Researcher: The target is molybdenum cofactor guanylyltransferase from Alkalihalobacillus.

Target sequence: MVPMKACGVLLAGGESRRFGHDKAFVQYQGSPFYKTIVNELTKHVHKCLIVTKPELMARFESEEHADIIVDDRRFKGMGPLAGLISAMGVINADYYVVVACDMPLVTADLFSKLIQEAKHHPEADAIIPIANGRIQPLCALYKYTCKDSIENELLLGDKRVMAALKQLKVRHVMIEDKDLESFTNVNTIEEYMLIRKGPNQ

Starting minibinder: MTKLQKEAVKLIKELEALVKKLKTAKKMSKKEIQAADDENVKNFKKLVKILKKVDDDELEKLVDKAIKLFLEADALIYQWQHQ

Modelled complex:
Amino acid sequence: MVPMKACGVLLAGGESRRFGHDKAFVQYQGSPFYKTIVNELTKHVHKCLIVTKPELMARFESEEHADIIVDDRRFKGMGPLAGLISAMGVINADYYVVVACDMPLVTADLFSKLIQEAKHHPEADAIIPIANGRIQPLCALYKYTCKDSIENELLLGDKRVMAALKQLKVRHVMIEDKDLESFTNVNTIEEYMLIRKGPNQ
Amino acid sequence: MTKLQKEAVKLIKELEALVKKLKTAKKMSKKEIQAADDENVKNFKKLVKILKKVDDDELEKLVDKAIKLFLEADALIYQWQHQ
């Protein structure tokens, strides 16, 4: 099997108190969040994996460039790192562009920048943005070289993202003002109302 | 029922009526679409006020139902605006 260069990974198993597990399906300008994000990812990656819970699988529409999977049985319910490891077990790729489903404003341009940074820094295991003074590990690029380190942390029962990052060679990218909106998290109706008319408003 | 629970039930009924109108209408004028949007912005404001005061499980369930109806109405209004 010839590995692809980059695979998209949409983490869609999370829920918020107010949206519950419906978060990925909230409509934004005529499309659910997950579809909006996958459409942006597929401009630069050949295939996306939507990582979700078994009870939600039927609600996602499978497409030529987007398949739906659940967590690896070994790491069920162990958060976003379990989702990443599960994707690595299904599709062999050099890069995994990871996005949480609560970021409906991500753009293909952002993903292109992450991929280019990864190409320019062969020493790095992961390319992780800094936006608004905070690192963004759930809108980031992870290379296949992360797999053993992250898998070992999960096998030891440690699901903490920040702990796993300490084991990795991380390259941080400072996000320009024009790209900061991509990192808007939408988990409440107040946050939804702020974005609902879109960037053209 | 508490005062807030009664307010939430009333808001749910208003949201259900709005959703039904948006789903069953065959045509809506620009003025009617704008009125529906204005109504749902008012529903949002009422919902946020109740949400900030949630202190029991029954009120939380009512608020969660109202949120789902509000989002459904908003999606339907968007569809009418871009038909």
């Amino acid at each position: 099997m010839v590995p692809m260069k980059a695979c998209g990974v949409l983490l869609a198993g999370g829920e918020s108190r107010r949206f519950g597990h419906d978060k990925a399906f909230v409509q934004y300008q005529g499309s659910p969040f997950y579809k909006t994000i996958v459409n942006e990812l597929t401009k630069h990656v050949h295939k996306c994996l939507i990582v979700t819970k078994p009870e939600l699988m039927a609600r996602f529409e499978s497409e030529e460039h987007a398949d739906i999977i659940v967590d690896d049985r070994r790491f069920k319910g162990m958060g976003p790192l379990a989702g990443l490891i599960s994707a690595m077990g299904v599709i062999n790729a050099d890069y995994y562009v990871v996005v949480a489903c609560d970021m409906p404003l991500v753009t293909a341009d952002l993903f292109s920048k992450l991929i280019q940074e990864a190409k320019h820094h062969p020493e790095a295991d992961a390319i992780i943005p800094i936006a608004n003074g905070r690192i963004q590990p759930l809108c980031a690029l992870y290379k296949y070289t992360c797999k053993d380190s992250i898998e070992n942390e999960l096998l030891l029962g440690d699901k903490r993202v920040m702990a796993a990052l300490k084991q990795l060679k991380v390259r941080h990218v400072m996000i320009e003002d024009k790209d900061l909106e991509s990192f808007t998290n939408v988990n409440t109706i107040e946050e939804y109302m702020l974005i609902r008319k879109g960037p053209n408003q | 029922m508490t005062k807030l629970q009664k307010e939430a039930v009333k808001l749910i009924k208003e949201l259900e009526a709005l959703v039904k109108k948006l789903k069953t209408a065959k045509k809506m004028s620009k003025k009617e679409i704008q009125a529906a949007d204005d109504e749902n912005v008012k529903n949002f404001k009422k919902l946020v006020k109740i949400l900030k005061k949630v202190d029991d499980d029954e009120l939380e369930k009512l608020v969660d139902k109202a949120i789902k109806l509000f989002l459904e109405a908003d999606a339907l209004i968007y569809q009418w605006q871009h038909q």

Modeller: All structures and binding changes here are computed predictions, unconfirmed by measurement.

Researcher: The binder's V41, in helix 2, grazes the target's R196. What does V41->G do?

Modeller: It brings a large predicted loss, and the binder can no longer be placed reliably. So light a contact hardly explains that; flexible glycine may destabilize the helix. The starting design remains the baseline.

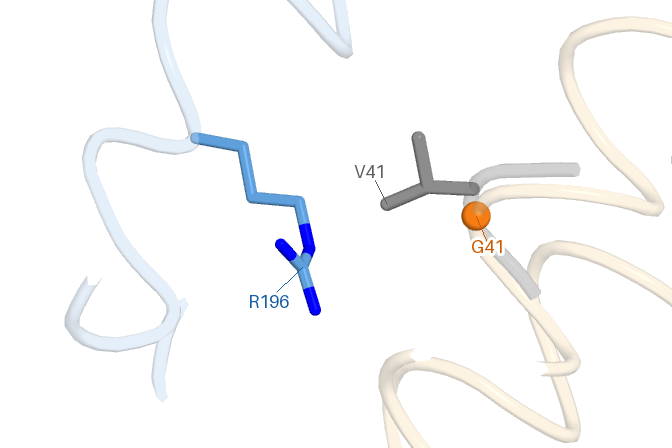
V41->G near the target's R196, with the old side chain gray, the new one orange and target residues blue. Here and below, any dashes link polar atoms that lie close in one sampled model; a bond that most other predictions lack is treated as absent in the text.

Researcher: What about N40->Q/V48->I in the same helix? N40 has no consistent partner, and V48 rests against the target's E190.

Modeller: The pair is predicted to be beneficial and becomes the baseline. I48 stays against E190, while Q40 just reaches the target's R196. The binder's L71 takes over from I67 against the target's I189, and its D74 adds packing with R196. Longer side chains may improve the fit, but neither replacement can be credited alone.

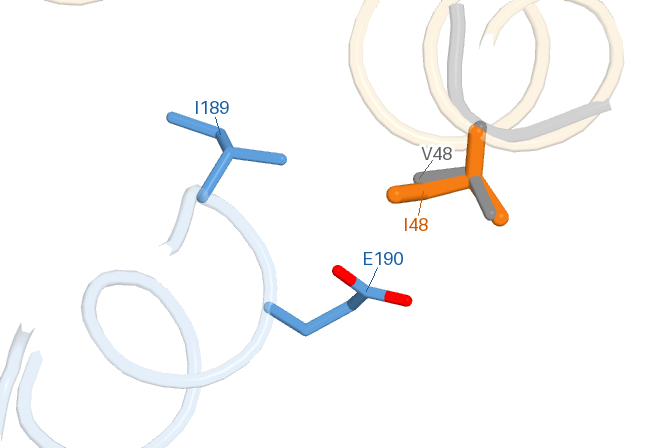
V48->I beside the target's I189 and E190.

Researcher: Next is F44->K/L71->K. F44 covers the target's I189, E190 and M193; L71, in helix 3, meets its F19, V26, I189 and Y192.

Modeller: This variant ranks far worse, with no dependable binding arrangement. Burying charges against a mostly hydrophobic surface is probably costly, though either lysine could be responsible.

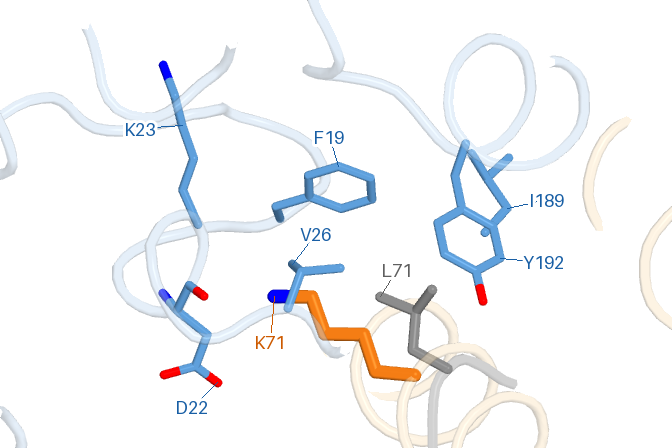
L71->K, laid onto the earlier design's pose, among the target's F19, D22, K23, V26, I189 and Y192.

Researcher: And L71->A/A75->K? L71 sits in that hydrophobic patch, and A75 lies against the target's Q27.

Modeller: I expect a much weaker binder, again with uncertain placement. Alanine probably leaves the patch underfilled, although the lysine may contribute. The baseline keeps both original residues.

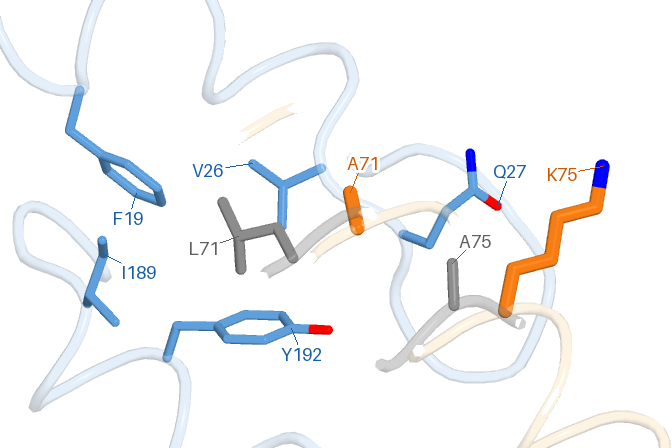
L71->A/A75->K with the target's F19, V26, Q27, I189 and Y192.

Researcher: How does I48->G/E60->A fare? I48 contacts the target's E190, and E60, in helix 3, forms salt bridges with its R17 and R18.

Modeller: It is predicted to be deleterious. Neither new residue holds onto the target, and the binder's L51 and I67 both lose R18. Lost packing, lost charge pairing or a looser helix could each account for it.

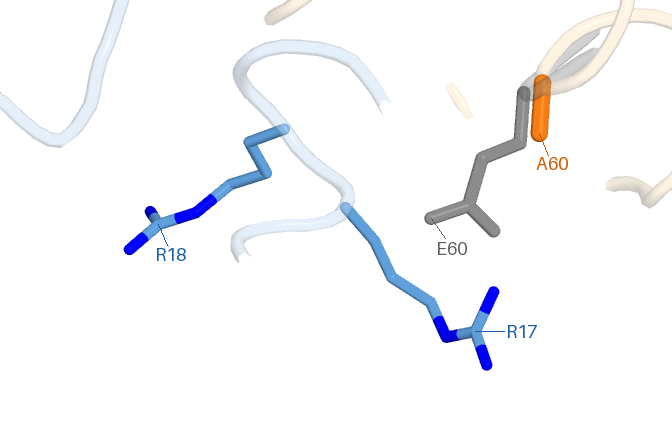
E60->A beside the target's R17 and R18.

Researcher: Take E60->W/Y78->R. E60 pairs with those arginines; Y78, in helix 3, lies over the target's Q29 and G30 and hydrogen-bonds to the Q29 backbone.

Modeller: The predicted loss is large, and no trustworthy complex emerges. Tryptophan cannot form salt bridges and arginine lacks tyrosine's aromatic ring, so both ends of the interface may suffer.

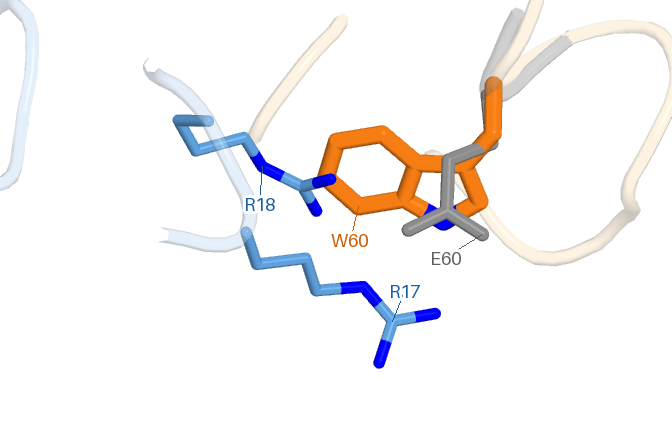
E60->W, laid onto the earlier design's pose, near the target's R17 and R18.

Researcher: What happens with A75->Y alone, where alanine touches the target's Q27?

Modeller: It ranks worse, so alanine stays. Tyrosine keeps Q27 and also reaches the target's G30, so the contacts don't explain the result. The ring may be too bulky beside this loop.

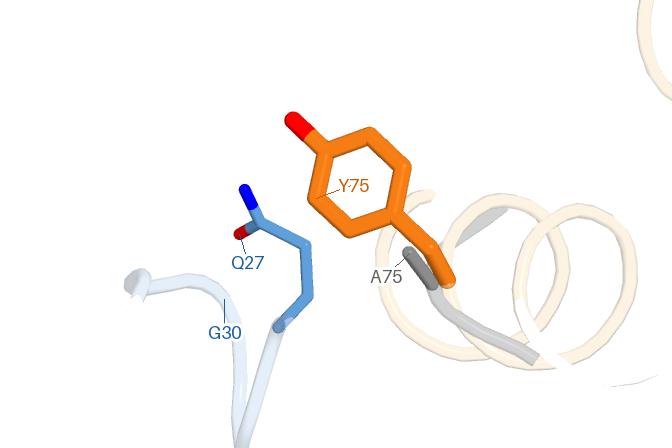
A75->Y with the target's Q27 and G30.

Researcher: Then F44->A/A75->P, changing the ring over the target's I189, E190 and M193 and the alanine against its Q27?

Modeller: That is a predicted gain, and both enter the baseline. A44 retains only M193, and P75 keeps Q27. The binder's I67 regains I189, while L71 loses the target's Y192. The contacts offer no clear explanation, and proline usually strains a helix. The helices may settle differently, but the two effects cannot be separated.

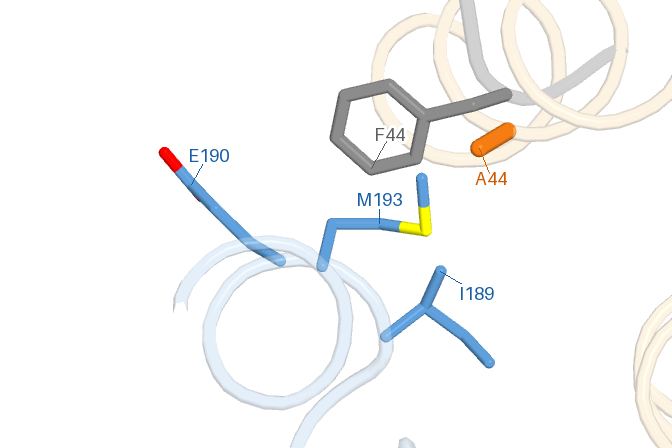
F44->A beside the target's I189, E190 and M193.

Researcher: D64, in helix 3, brushes the target's R17. Does D64->E matter?

Modeller: It is predicted to be neutral, and the baseline keeps aspartate. Glutamate finds no lasting partner, but the charge is preserved and the lost contact is marginal, which probably explains the tolerance.

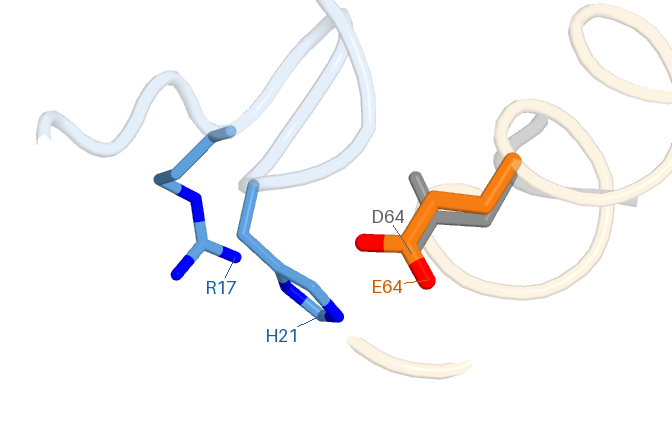
D64->E near the target's R17 and H21.

Researcher: Consider K52->L/Y78->F. K52, in helix 2, lightly touches the target's E190, and Y78 has its hydrogen bond to Q29.

Modeller: This is predicted to be very harmful. L52 disengages, while F78 still covers Q29 and G30 but lacks the hydroxyl for that bond. The missing bond could matter, as could removing a positive charge near E190.

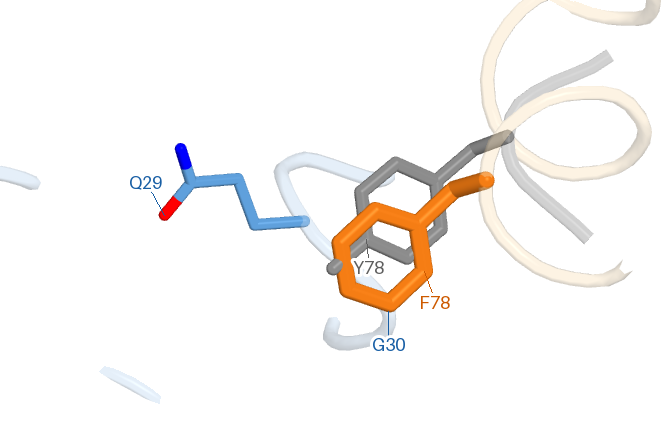
Y78->F against the target's Q29 and G30.

Researcher: L51, in helix 2, leans on the target's R18. What comes of L51->D?

Modeller: It is expected to be a stronger binder and becomes the baseline. D51 keeps the packing and adds a salt bridge to R18. The binder's V63 now touches R18 too, and its K52 forms a salt bridge with the target's E190. An acid probably suits this arginine-bearing loop better than leucine does.

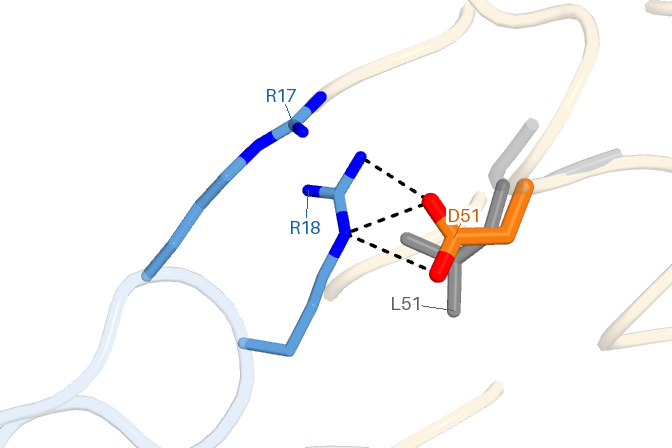
L51->D beside the target's R17 and R18.

Researcher: What of D64->W/D74->S in helix 3? D64 now pairs with the target's R18. D74 lies against its Y192 and R196, hydrogen-bonding to the first and forming a salt bridge with the second.

Modeller: The variant ranks far worse. W64 rests on the target's R17, S74 only skims Y192, and the binder's V63 loses R18. Giving up two salt bridges and a hydrogen bond is the likely cost, though each replacement's share is unknown.

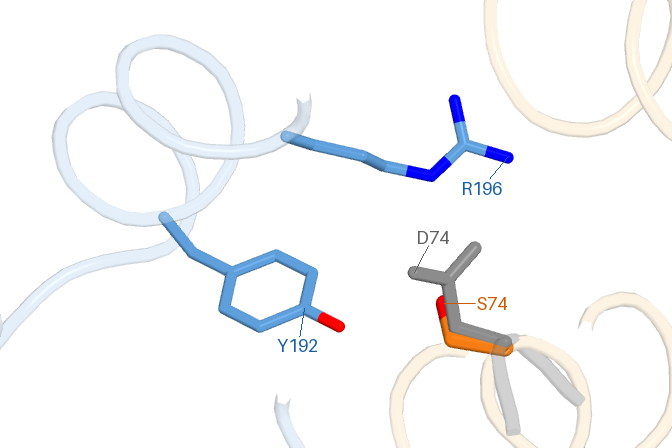
D74->S with the target's Y192 and R196.

Researcher: F70, in helix 3, nestles against the target's I189, Y192 and M193. How about F70->Y?

Modeller: That single replacement gives a large predicted loss. Tyrosine keeps I189 and Y192 but loses M193. Its hydroxyl probably fits poorly in this hydrophobic spot and displaces the ring.

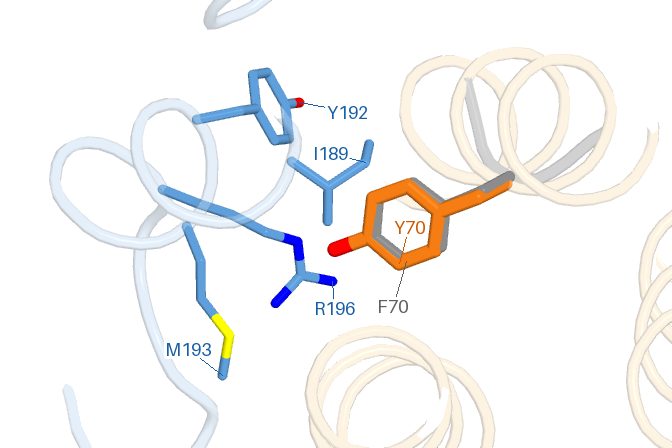
F70->Y among the target's I189, Y192, M193 and R196.

Researcher: And I48->L, with isoleucine now touching both I189 and E190 on the target?

Modeller: It is predicted to be harmful, so isoleucine stays. Leucine keeps only E190, and the binder's K52 loses its salt bridge there. D51 gains a bridge to the target's R17 and L71 regains Y192, apparently without compensating. Isoleucine's branching, closer to the backbone, may fit better.

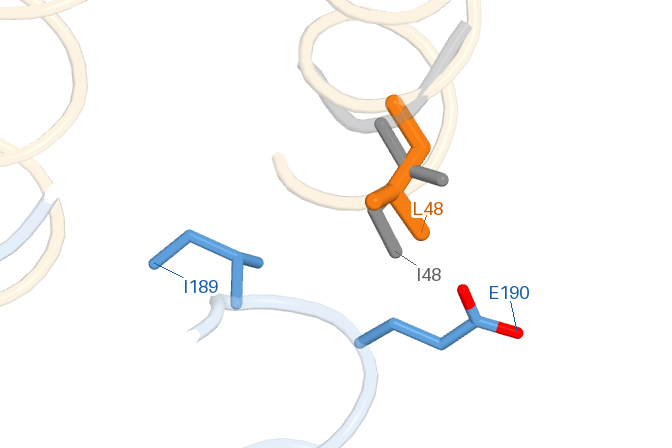
I48->L beside the target's I189 and E190.

Researcher: What does E60->Y/F70->Y give? E60 bridges the target's R17 and R18, and F70 meets its I189, Y192 and M193.

Modeller: I expect a much weaker binder. Y60 trades its salt bridges for backbone-mediated hydrogen bonds with both arginines and packing against R18. Y70 again loses M193, while the binder's L71 picks up Y192. F70->Y alone already brings a large predicted loss, so this says little about Y60.

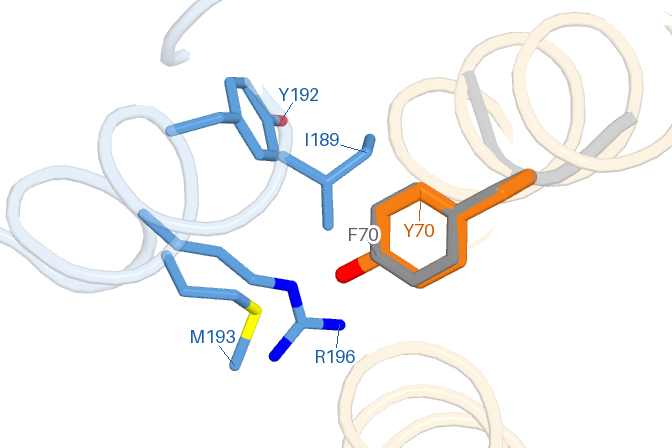
F70->Y with the target's I189, Y192, M193 and R196.

Researcher: How does Q40->R/F70->M compare? Q40 just reaches the target's R196, and F70 occupies that same hydrophobic spot.

Modeller: It ranks far worse, and the binding geometry becomes uncertain. Flexible methionine may not substitute for a flat ring, and R40 could repel R196. Neither is kept.

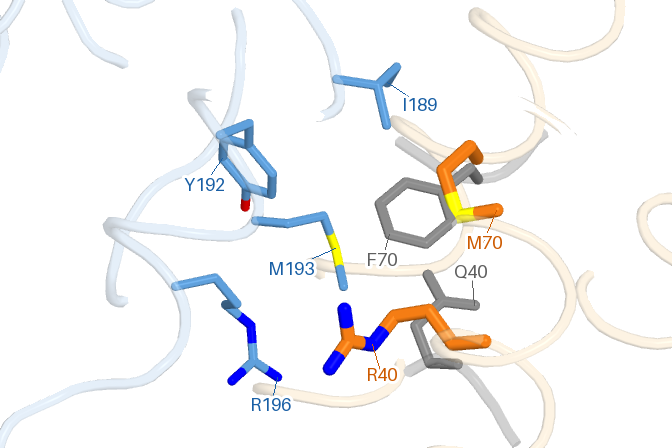
Q40->R/F70->M with the target's I189, Y192, M193 and R196.

Researcher: Which design is best overall?

Modeller: The one carrying N40->Q/F44->A/V48->I/L51->D/A75->P. It ranks far better than the start, and its interface is predicted with confidence.

Final sequence: MTKLQKEAVKLIKELEALVKKLKTAKKMSKKEIQAADDEQVKNAKKLIKIDKKVDDDELEKLVDKAIKLFLEADPLIYQWQHQ

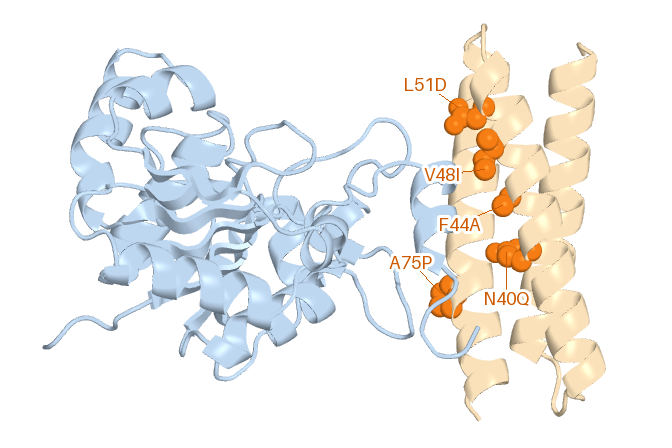
The final complex, with the target pale blue, the binder pale orange and side chains that differ from the start as orange spheres.

Researcher: What does this target want from a binder?

Modeller: The predictions favor a hydrophobic center flanked by charge pairs. The binder's I67, F70 and L71 cover the patch formed by the target's F19, V26, I189, Y192 and M193, supported by I48. Phenylalanine is preferred over tyrosine at 70, and isoleucine over leucine at 48.

Around that center, the binder's acidic D51, E60 and D64 face the target's R17 and R18, its D37 and D74 pair with R196, and its K52 pairs with E190. The binder's Y78 supplies a ring and a hydrogen bond at the target's Q29. Of these, only D51 has a predicted benefit shown in isolation. Compact residues are accommodated at binder positions 44 and 75, with alanine and proline favored as a pair.

The predictions argue against glycine in helix 2, tyrosine at 70 or 75 and, less certainly because the replacements come in pairs, putting charge or a small residue at 71, removing the acids that face the arginines, or dropping Y78's hydroxyl.